User: A tryptophan sits beside a lysine on a loop of my target, an HTH hxlR-type domain-containing protein from Paenibacillus. What does this site want from a minibinder?

Target: MISEGKHNLRNARDDEQSDGAALAKPGALRQPLPIGTPPICSVLDILGSKWTFLVIALLAEGPKRFNQLHRDAAVIRTQSLTNALRHLEQSGIVNRTVFPTVPATVEYALTEKGADFLTALAEMERWAERWRPGSLAAQSL

Starting binder: SNLSDEDILMIYAMQLSAAYVAGLERARSPEQRRRIKRLFREYVKKMAEAPPEQSPELLEEFRRRLQ

Here is the predicted structure of the unmutated complex.
């Protein structure tokens, strides 16, 4: 049996004005979200955000302060770098450490998870290079 | 479609970064890793300073020098 019911959010509960978002489980979900979230979704989230790849690559060199990162990544505007770092911190790829200097020193570094992610990125690059338009592999298609 | 200069730069910087991390994983010595890191910073700077239409050539040059 195939079900693709869409969430019908307009009939909110009248007892507390629940919206369709408050419904227990709409028929559109095929698996429980908390334990059924595929591990690959975290990868897609990281790769789908702007500039995260460049920031991760720069931090492969070791810990850096914000101004160091911004100087090394001159292609990135300040706000975009701030957004990328916040995203990577929330994803567990980057740690932000505050040192008790005067003024306080903030450093960003790859976590163990972030360092392991570099290996996955390297494999994806090898695949992309092999299948680049005009390559021998792509011509056999 | 019509890509902005920033979008073009982001796409090529991403490819530069991918080539860099693959190169680091293949490196066989600390000396080679230092060379690859220096090269990466050089090309990020070149890409930031050049017109976006030069980014494809810079990426190709970086990939060649990684070998």
């Amino acid at each position: 049996m195939i079900s693709e019911g869409k969430h019908n959010l307009r009939n909110a509960r009248d007892d507390e004005q629940s919206d369709g978002a408050a419904l227990a489980k709409p028929g559109a979900l095929r698996q429980p979200l908390p334990i059924g979230t595929p591990p690959i979704c975290s990868v897609l989230d990281i790769l789908g955000s702007k500039w995260t790849f460049l920031v991760i690559a720069l931090l492969a060199e070791g810990p850096k302060r914000f101004n160091q990162l911004h100087r090394d990544a001159a292609v990135i505007r300040t706000q975009s770098l701030t957004n990328a770092l916040r995203h990577l911190e929330q994803s567990g790829i980057v740690n932000r450490t505050v040192f008790p200097t005067v003024p306080a020193t903030v450093e960003y570094a790859l976590t163990e998870k972030g360092a392991d992610f570099l290996t996955a990125l390297a494999e994806m690059e090898r695949w992309a290079e092999r299948w680049r338009p005009g390559s021998l592999a792509a011509q056999s298609l | 479609s019509n890509l902005s200069d920033e979008d073009i730069l982001m796409i090529y910087a991403m490819q530069l970064s991918a080539a860099y991390v693959a190169g680091l994983e293949r490196a066989r010595s600390p000396e080679q890793r230092r060379r690859i890191k220096r090269l990466f910073r050089e090309y990020v700077k070149k890409m930031a300073e050049a017109p976006p239409e030069q980014s494809p050539e810079l990426l190709e040059e970086f990939r060649r020098r990684l070998q």

Advisor: We can compare each variant with the incumbent, the best design so far. All structures and outcomes here are computed predictions about the interface, not measurements.

User: Binder Ser17 touches target Phe53, and binder Arg63 forms salt bridges with target Glu125 and Glu129. Does p.Ser17Ala with p.Arg63Asp make a better binder?

Advisor: No, it is predicted to be poorer. Ala17 touches target Leu54, while Asp63 has no steady partner. Bringing an acid toward two glutamates may be the cost.

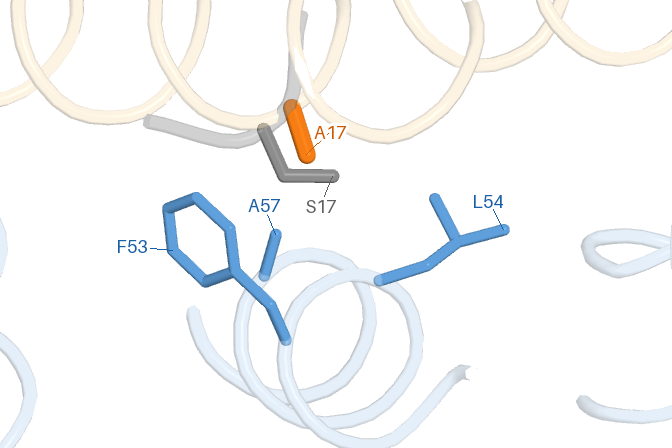
p.Ser17Ala near target Phe53, Leu54 and Ala57, with the old side chain gray, the new orange and target residues blue. The close-ups each come from a single predicted structure, whose polar contacts are dashed; the text follows the consensus of the predictions, so the two can differ.

User: Binder Ala13 grazes target Trp51 and Leu54. Would p.Ala13Ile, with p.Arg63Glu at that bridging arginine, make binding worse or better?

Advisor: Worse, in the model. Ile13 rests against both residues, but Glu63 lies near target Glu125 and Glu129, where repulsion probably outweighs any packing gain.

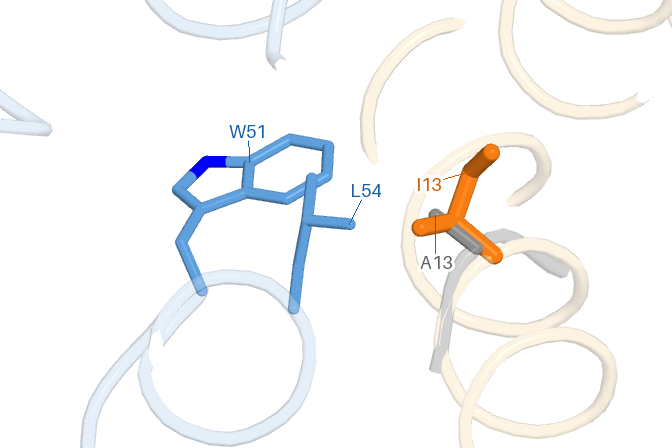
p.Ala13Ile beside target Trp51 and Leu54.

User: Binder Glu25 lies against target Thr119 and Ala122. Tell me whether p.Glu25Leu, with p.Ser17Ala beside target Phe53, affects binding.

Advisor: It doesn't appear to in the prediction. Ala17 meets target Phe53 and Leu54, while Leu25 only skims the surface. This suggests that Asp63 is the liability in the earlier Ala17 variant.

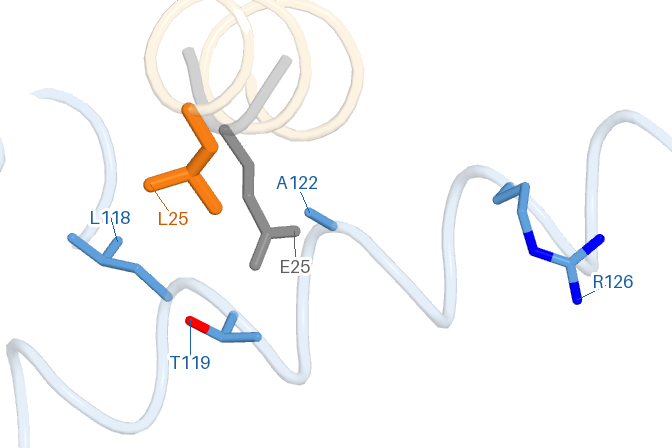
p.Glu25Leu near target Leu118, Thr119, Ala122 and Arg126.

User: Binder Asp7 brushes target Lys50, and Phe40, on the binder's second helix, covers target Leu54, Ala57 and Leu58. In which direction do p.Asp7Asn and p.Phe40Leu push binding?

Advisor: Downward, as modelled. Asn7 has no stable contact, and Leu40 keeps only target Leu58. Leucine seems too small to span this hydrophobic patch.

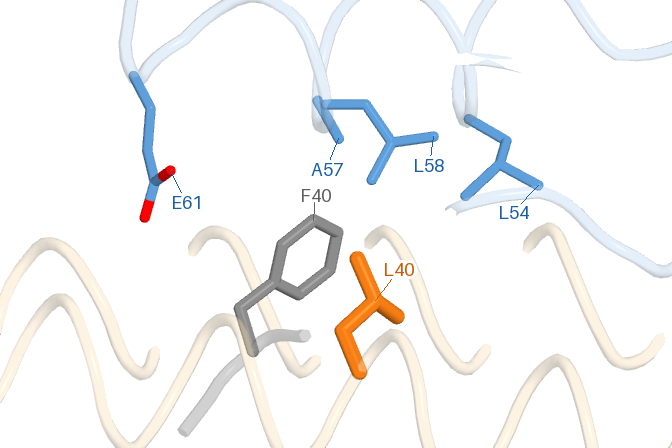
p.Phe40Leu facing target Leu54, Ala57, Leu58 and Glu61.

User: Binder Ala19 just reaches target Glu125. Does p.Ala19Asp, with p.Phe40Tyr over that hydrophobic patch, beat the incumbent?

Advisor: No, predicted binding is far poorer. There is no reliable pose to read contacts from. An acid beside a glutamate or a buried hydroxyl could each be responsible.

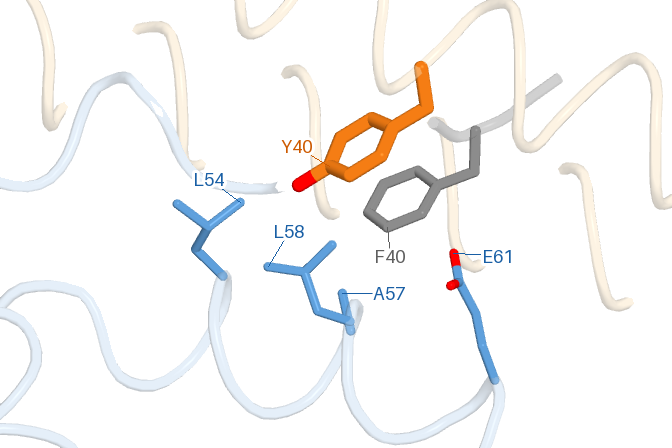
p.Phe40Tyr with target Leu54, Ala57, Leu58 and Glu61.

User: Binder Lys37 leans on target Glu61. Would p.Lys37Leu, with p.Ala19Val at the edge of target Glu125, help or hurt?

Advisor: Neither, by the prediction. Both new side chains keep the old contacts, so their hydrophobic surface apparently finds little more to cover.

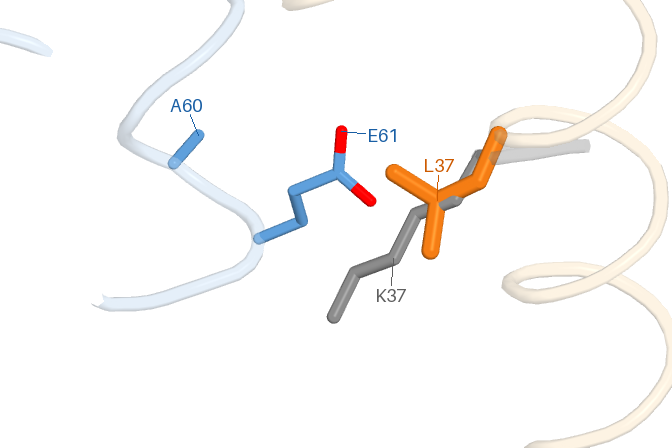
p.Lys37Leu beside target Ala60 and Glu61.

User: Binder Ala18 touches target Phe53 and Glu125, and binder Val21 nestles among target Ala57, Leu118, Leu121 and Ala122. Do p.Ala18Tyr and p.Val21Tyr affect binding?

Advisor: They seem to: computed binding weakens. Yet Tyr18 adds target Leu121 and Met124, and Tyr21 adds target Ile56 and a hydrogen bond to the Phe53 backbone. These contacts don't explain the loss, though crowding is possible.

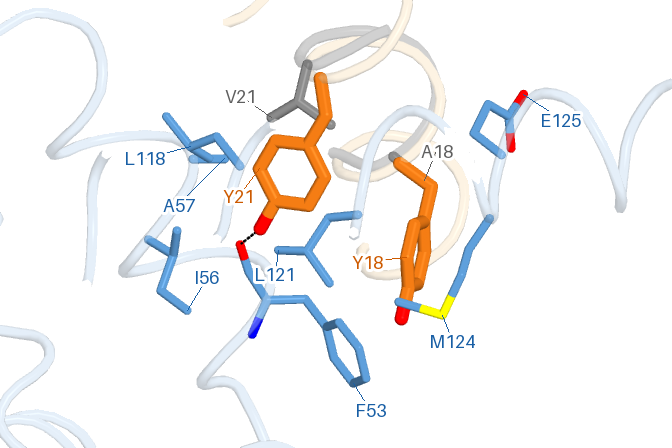
p.Ala18Tyr and p.Val21Tyr among target Phe53, Ile56, Leu121 and Met124.

User: Binder Ala22 meets target Glu125, and binder Leu24 grazes target Ala60. Which way do p.Ala22Trp and p.Leu24Glu move binding?

Advisor: Sharply downward in the model, which cannot place the binder with confidence. Tryptophan may not fit, or glutamate may disturb the binder's own packing.

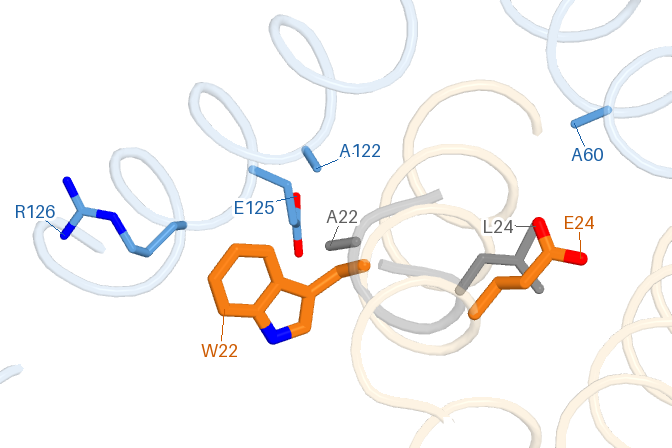
p.Ala22Trp and p.Leu24Glu with target Ala60, Ala122, Glu125 and Arg126.

User: Return to binder Glu25, on target Thr119 and Ala122, and binder Arg63, bridging the glutamates. Is p.Glu25Leu with p.Arg63Asn better than the incumbent?

Advisor: No, they are predicted to be on par. Leu25 makes glancing contacts and Asn63 no steady ones. The bridges look dispensable, so the acidic replacements probably suffer from their negative charge.

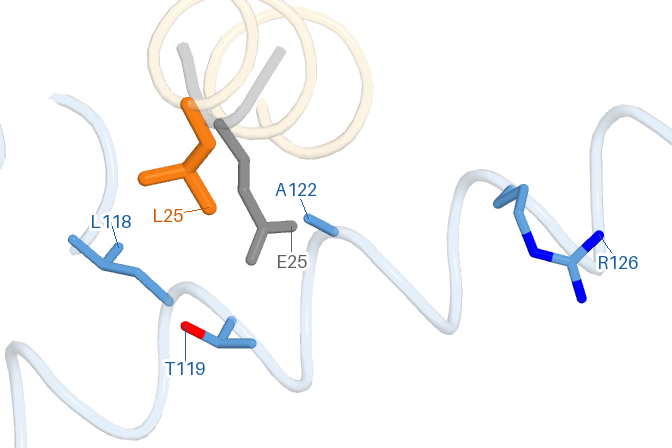
p.Glu25Leu alongside target Leu118, Thr119, Ala122 and Arg126.

User: Binder Met10 presses on target Lys50 and Trp51, while Ser55, on the binder's third helix, has no steady target contact. Would p.Met10Ala with p.Ser55Leu be worse or better?

Advisor: Far better in predicted binding, and this becomes the incumbent. Ala10 keeps both loop contacts, Leu55 stays off the target, and binder Val44 gains target Ala73. A small residue may seat more easily against the tryptophan, or leucine may stabilize the binder; neither substitution is tested alone.

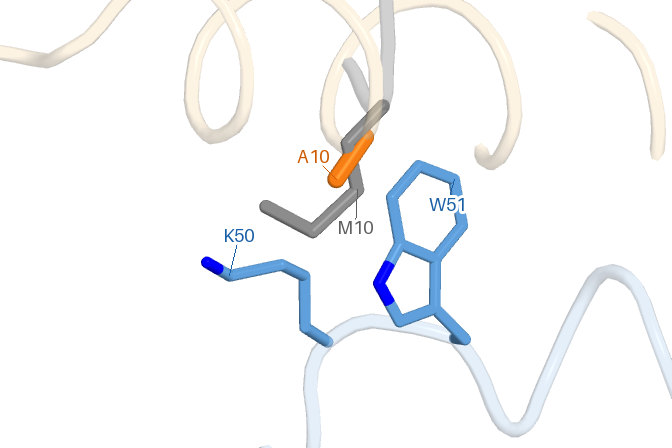
p.Met10Ala against target Lys50 and Trp51.

User: With binder Ala10 on that loop and binder Ser17 on target Phe53, tell me whether p.Ala10Gln and p.Ser17Thr matter.

Advisor: They seem to: modelled binding weakens. Gln10 keeps the loop contacts and Thr17 adds target Leu54, but binder Val21 and Phe40 both lose target Ala57. The added bulk may prop the helices apart.

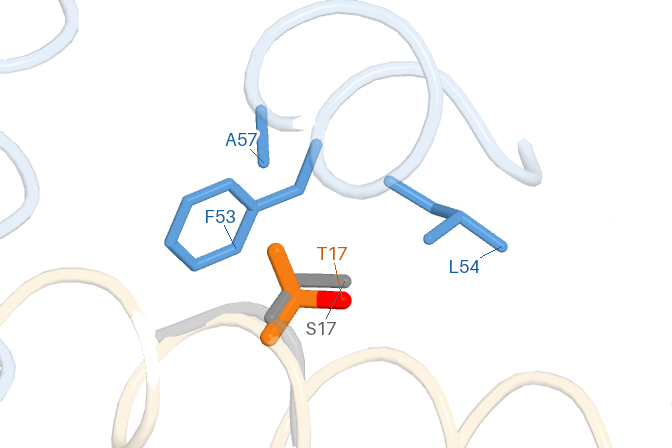
p.Ser17Thr near target Phe53, Leu54 and Ala57.

User: Binder Val44 touches target Ala73, and binder Ala48 touches target Ala74 and Val75. Where do p.Val44Phe and p.Ala48Trp send binding?

Advisor: Steeply downward, as predicted by the model. Phe44 adds target Leu54, but Trp48 keeps only Val75, and binder Phe40 loses target Leu58. This target loop probably lacks room for two aromatics.

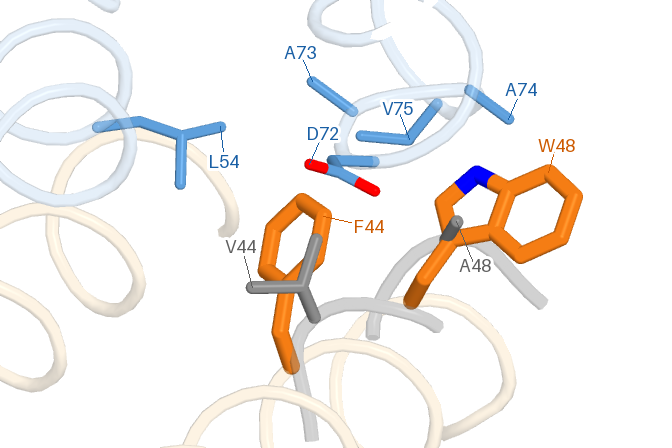
p.Val44Phe and p.Ala48Trp by target Leu54, Ala73, Ala74 and Val75.

User: Binder Glu6 forms a salt bridge with target Lys50 and touches Trp51; binder Glu25 rests on target Ala122. Is p.Glu6His with p.Glu25Leu an improvement?

Advisor: No, computed binding is level. His6 loses the bridge but stays on the tryptophan, which may suffice, and Leu25 again makes only light contact.

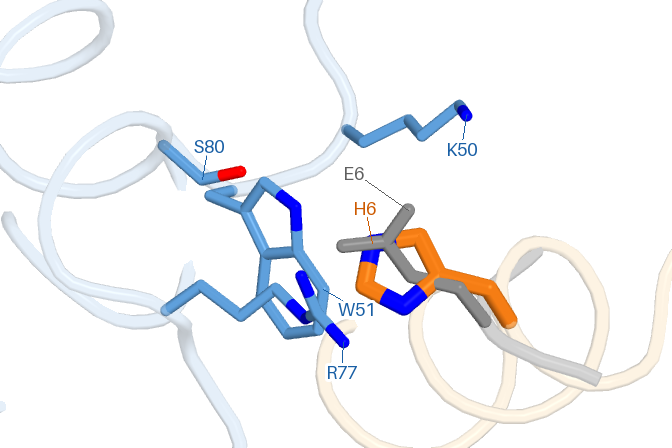
p.Glu6His near target Lys50, Trp51, Arg77 and Ser80.

User: Binder Ile36 has no steady target partner, and binder Lys37 touches target Glu61. Would p.Ile36Ala with p.Lys37Ala weaken or strengthen binding?

Advisor: Strengthen it, in the prediction, so both are carried forward. Ala36 stays off the target, Ala37 still meets Glu61, and binder Gln15 gains a hydrogen bond to target Glu125. That bond also appears in the neutral Leu37 variant, so the contacts leave the gain unexplained.

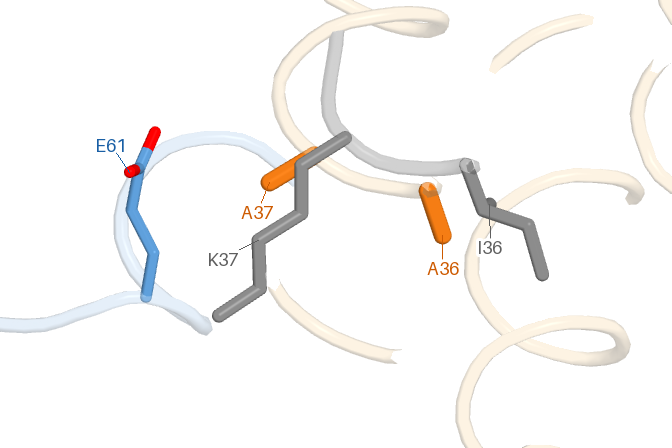
p.Ile36Ala and p.Lys37Ala near target Glu61.

User: Binder Ala19 skims target Glu125, and binder Ala48 sits on target Ala74 and Val75. Do p.Ala19Met and p.Ala48Val change anything?

Advisor: Apparently: predicted binding falls. Both keep their contacts, but binder Val44 loses target Ala73 and Val75, and binder Arg63 loses its bridge to target Glu125. Even valine may hold the second helix off the loop.

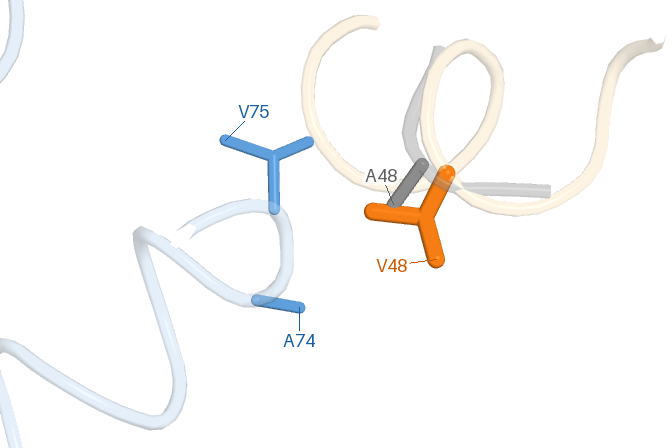
p.Ala48Val against target Ala74 and Val75.

User: Binder Arg41 bridges to target Glu61, touches target Asp72 and lies near target Lys64. In which direction does p.Arg41Lys, with p.Ala19Gly beside target Glu125, push binding?

Advisor: Nowhere; the prediction stays put. Lys41 reproduces those contacts and Gly19 remains peripheral, suggesting that either positive side chain serves.

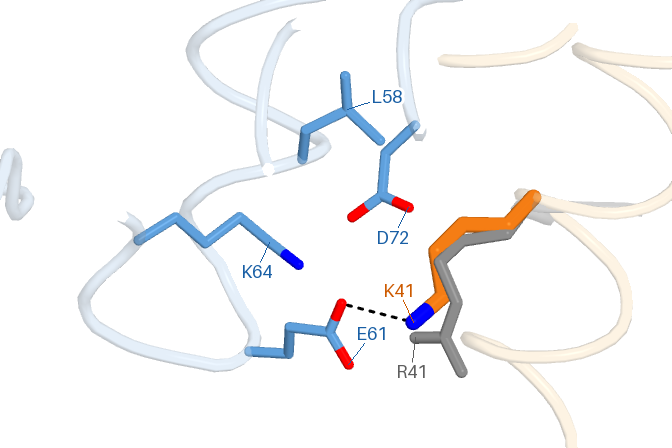
p.Arg41Lys among target Leu58, Glu61, Lys64 and Asp72.

User: Binder Glu6 now pairs with target Lys50 and Arg77, while binder Glu25 pairs with target Arg126 and hydrogen-bonds to Thr119. Is p.Glu6Ala with p.Glu25Lys the better binder?

Advisor: No, it is expected to be poorer. The pose shifts, Ala6 only brushes target Asp14 and Trp51, and Lys25 keeps the hydrogen bond without the bridge. Since His6 with Leu25 is tolerated, weaker tryptophan contact or positive charge near target Arg126 may matter more than losing the acids.

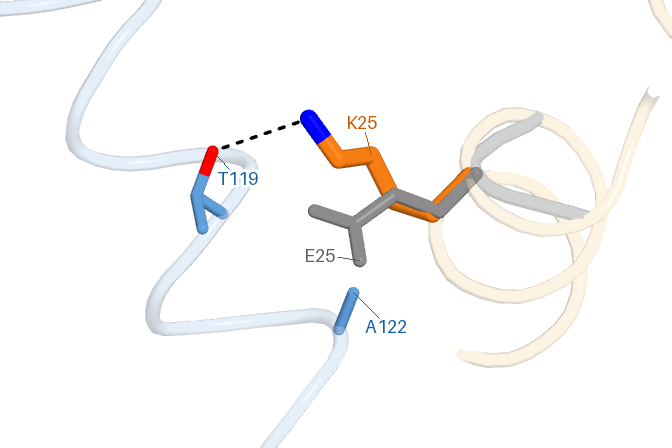
p.Glu25Lys near target Thr119 and Ala122, with the old binder laid onto the new pose.

User: Binder Ala22 contacts target Ala122 and Glu125, and binder Glu60 grazes target Arg132. Would p.Ala22Ser with p.Glu60Ala be worse or better?

Advisor: Neither, as modelled. Ser22 keeps target Glu125, and Ala60 has no steady partner. Serine is probably small enough to fit.

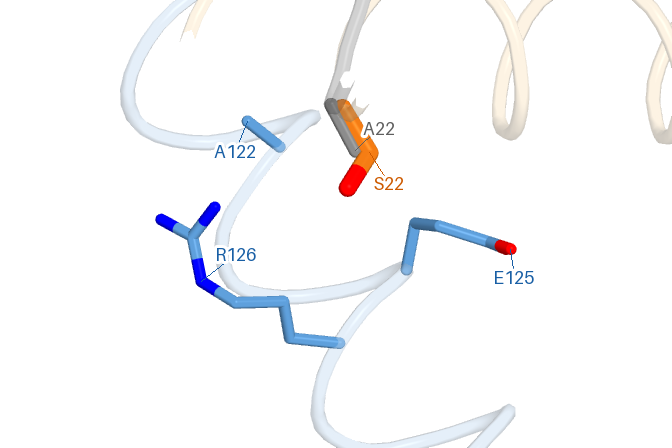
p.Ala22Ser beside target Ala122, Glu125 and Arg126.

User: Binder Val44 fits among target Leu54, Ala73 and Val75, and binder Lys45 brushes target Arg71 and Ala74. Tell me whether p.Val44Gly with p.Lys45Arg affects binding.

Advisor: It seems to: predicted binding weakens. Gly44 scarcely reaches target Val75, and Arg45 only grazes target Ala74. Glycine likely leaves a gap and may loosen the helix.

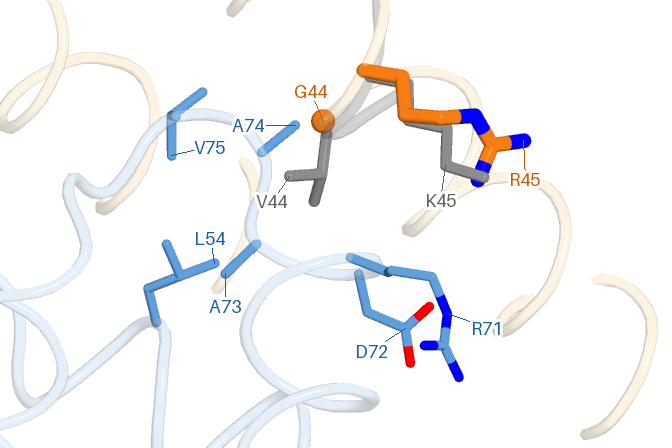
p.Val44Gly and p.Lys45Arg near target Leu54, Arg71, Ala73, Ala74 and Val75.

User: Which design comes out best overall?

Advisor: The one carrying p.Met10Ala, p.Ile36Ala, p.Lys37Ala and p.Ser55Leu. It is predicted to bind far better than the start, with a confidently modelled interface.

Final binder: SNLSDEDILAIYAMQLSAAYVAGLERARSPEQRRRAARLFREYVKKMAEAPPEQLPELLEEFRRRLQ

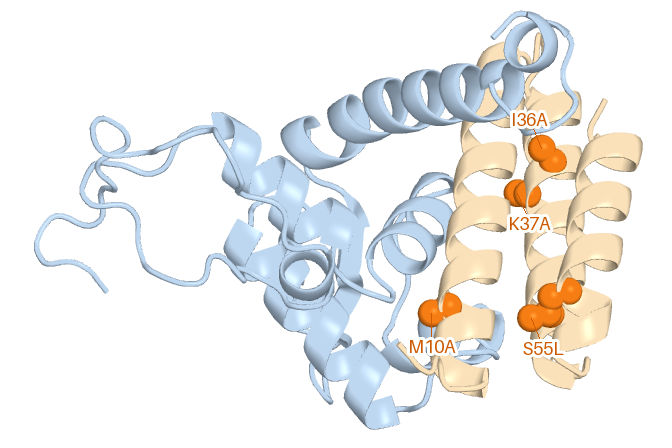
The final complex, with the target pale blue, the binder pale orange and side chains that differ from the start as orange spheres.

User: So what does this target want?

Advisor: The predictions favor a closely fitted hydrophobic center: binder Val21 against target Ala57, Leu118 and Ala122, binder Phe40 across target Leu54, Ala57 and Leu58, and binder Val44 against target Leu54, Ala73 and Val75. Around it they favor small side chains at binder position 10, facing target Trp51, and at 17, 18, 22 and 48. Alanines at 36 and 37 and leucine at 55 belong to the favored pairs, though paired substitutions leave individual credit uncertain.

At the rim, a positive residue at binder position 41 suits target Glu61, while the salt bridges of binder Glu6 and Arg63 appear replaceable. The predictions argue against acids facing target Glu125 and Glu129, large aromatics at the snug positions, and shrinking binder Phe40 or Val44.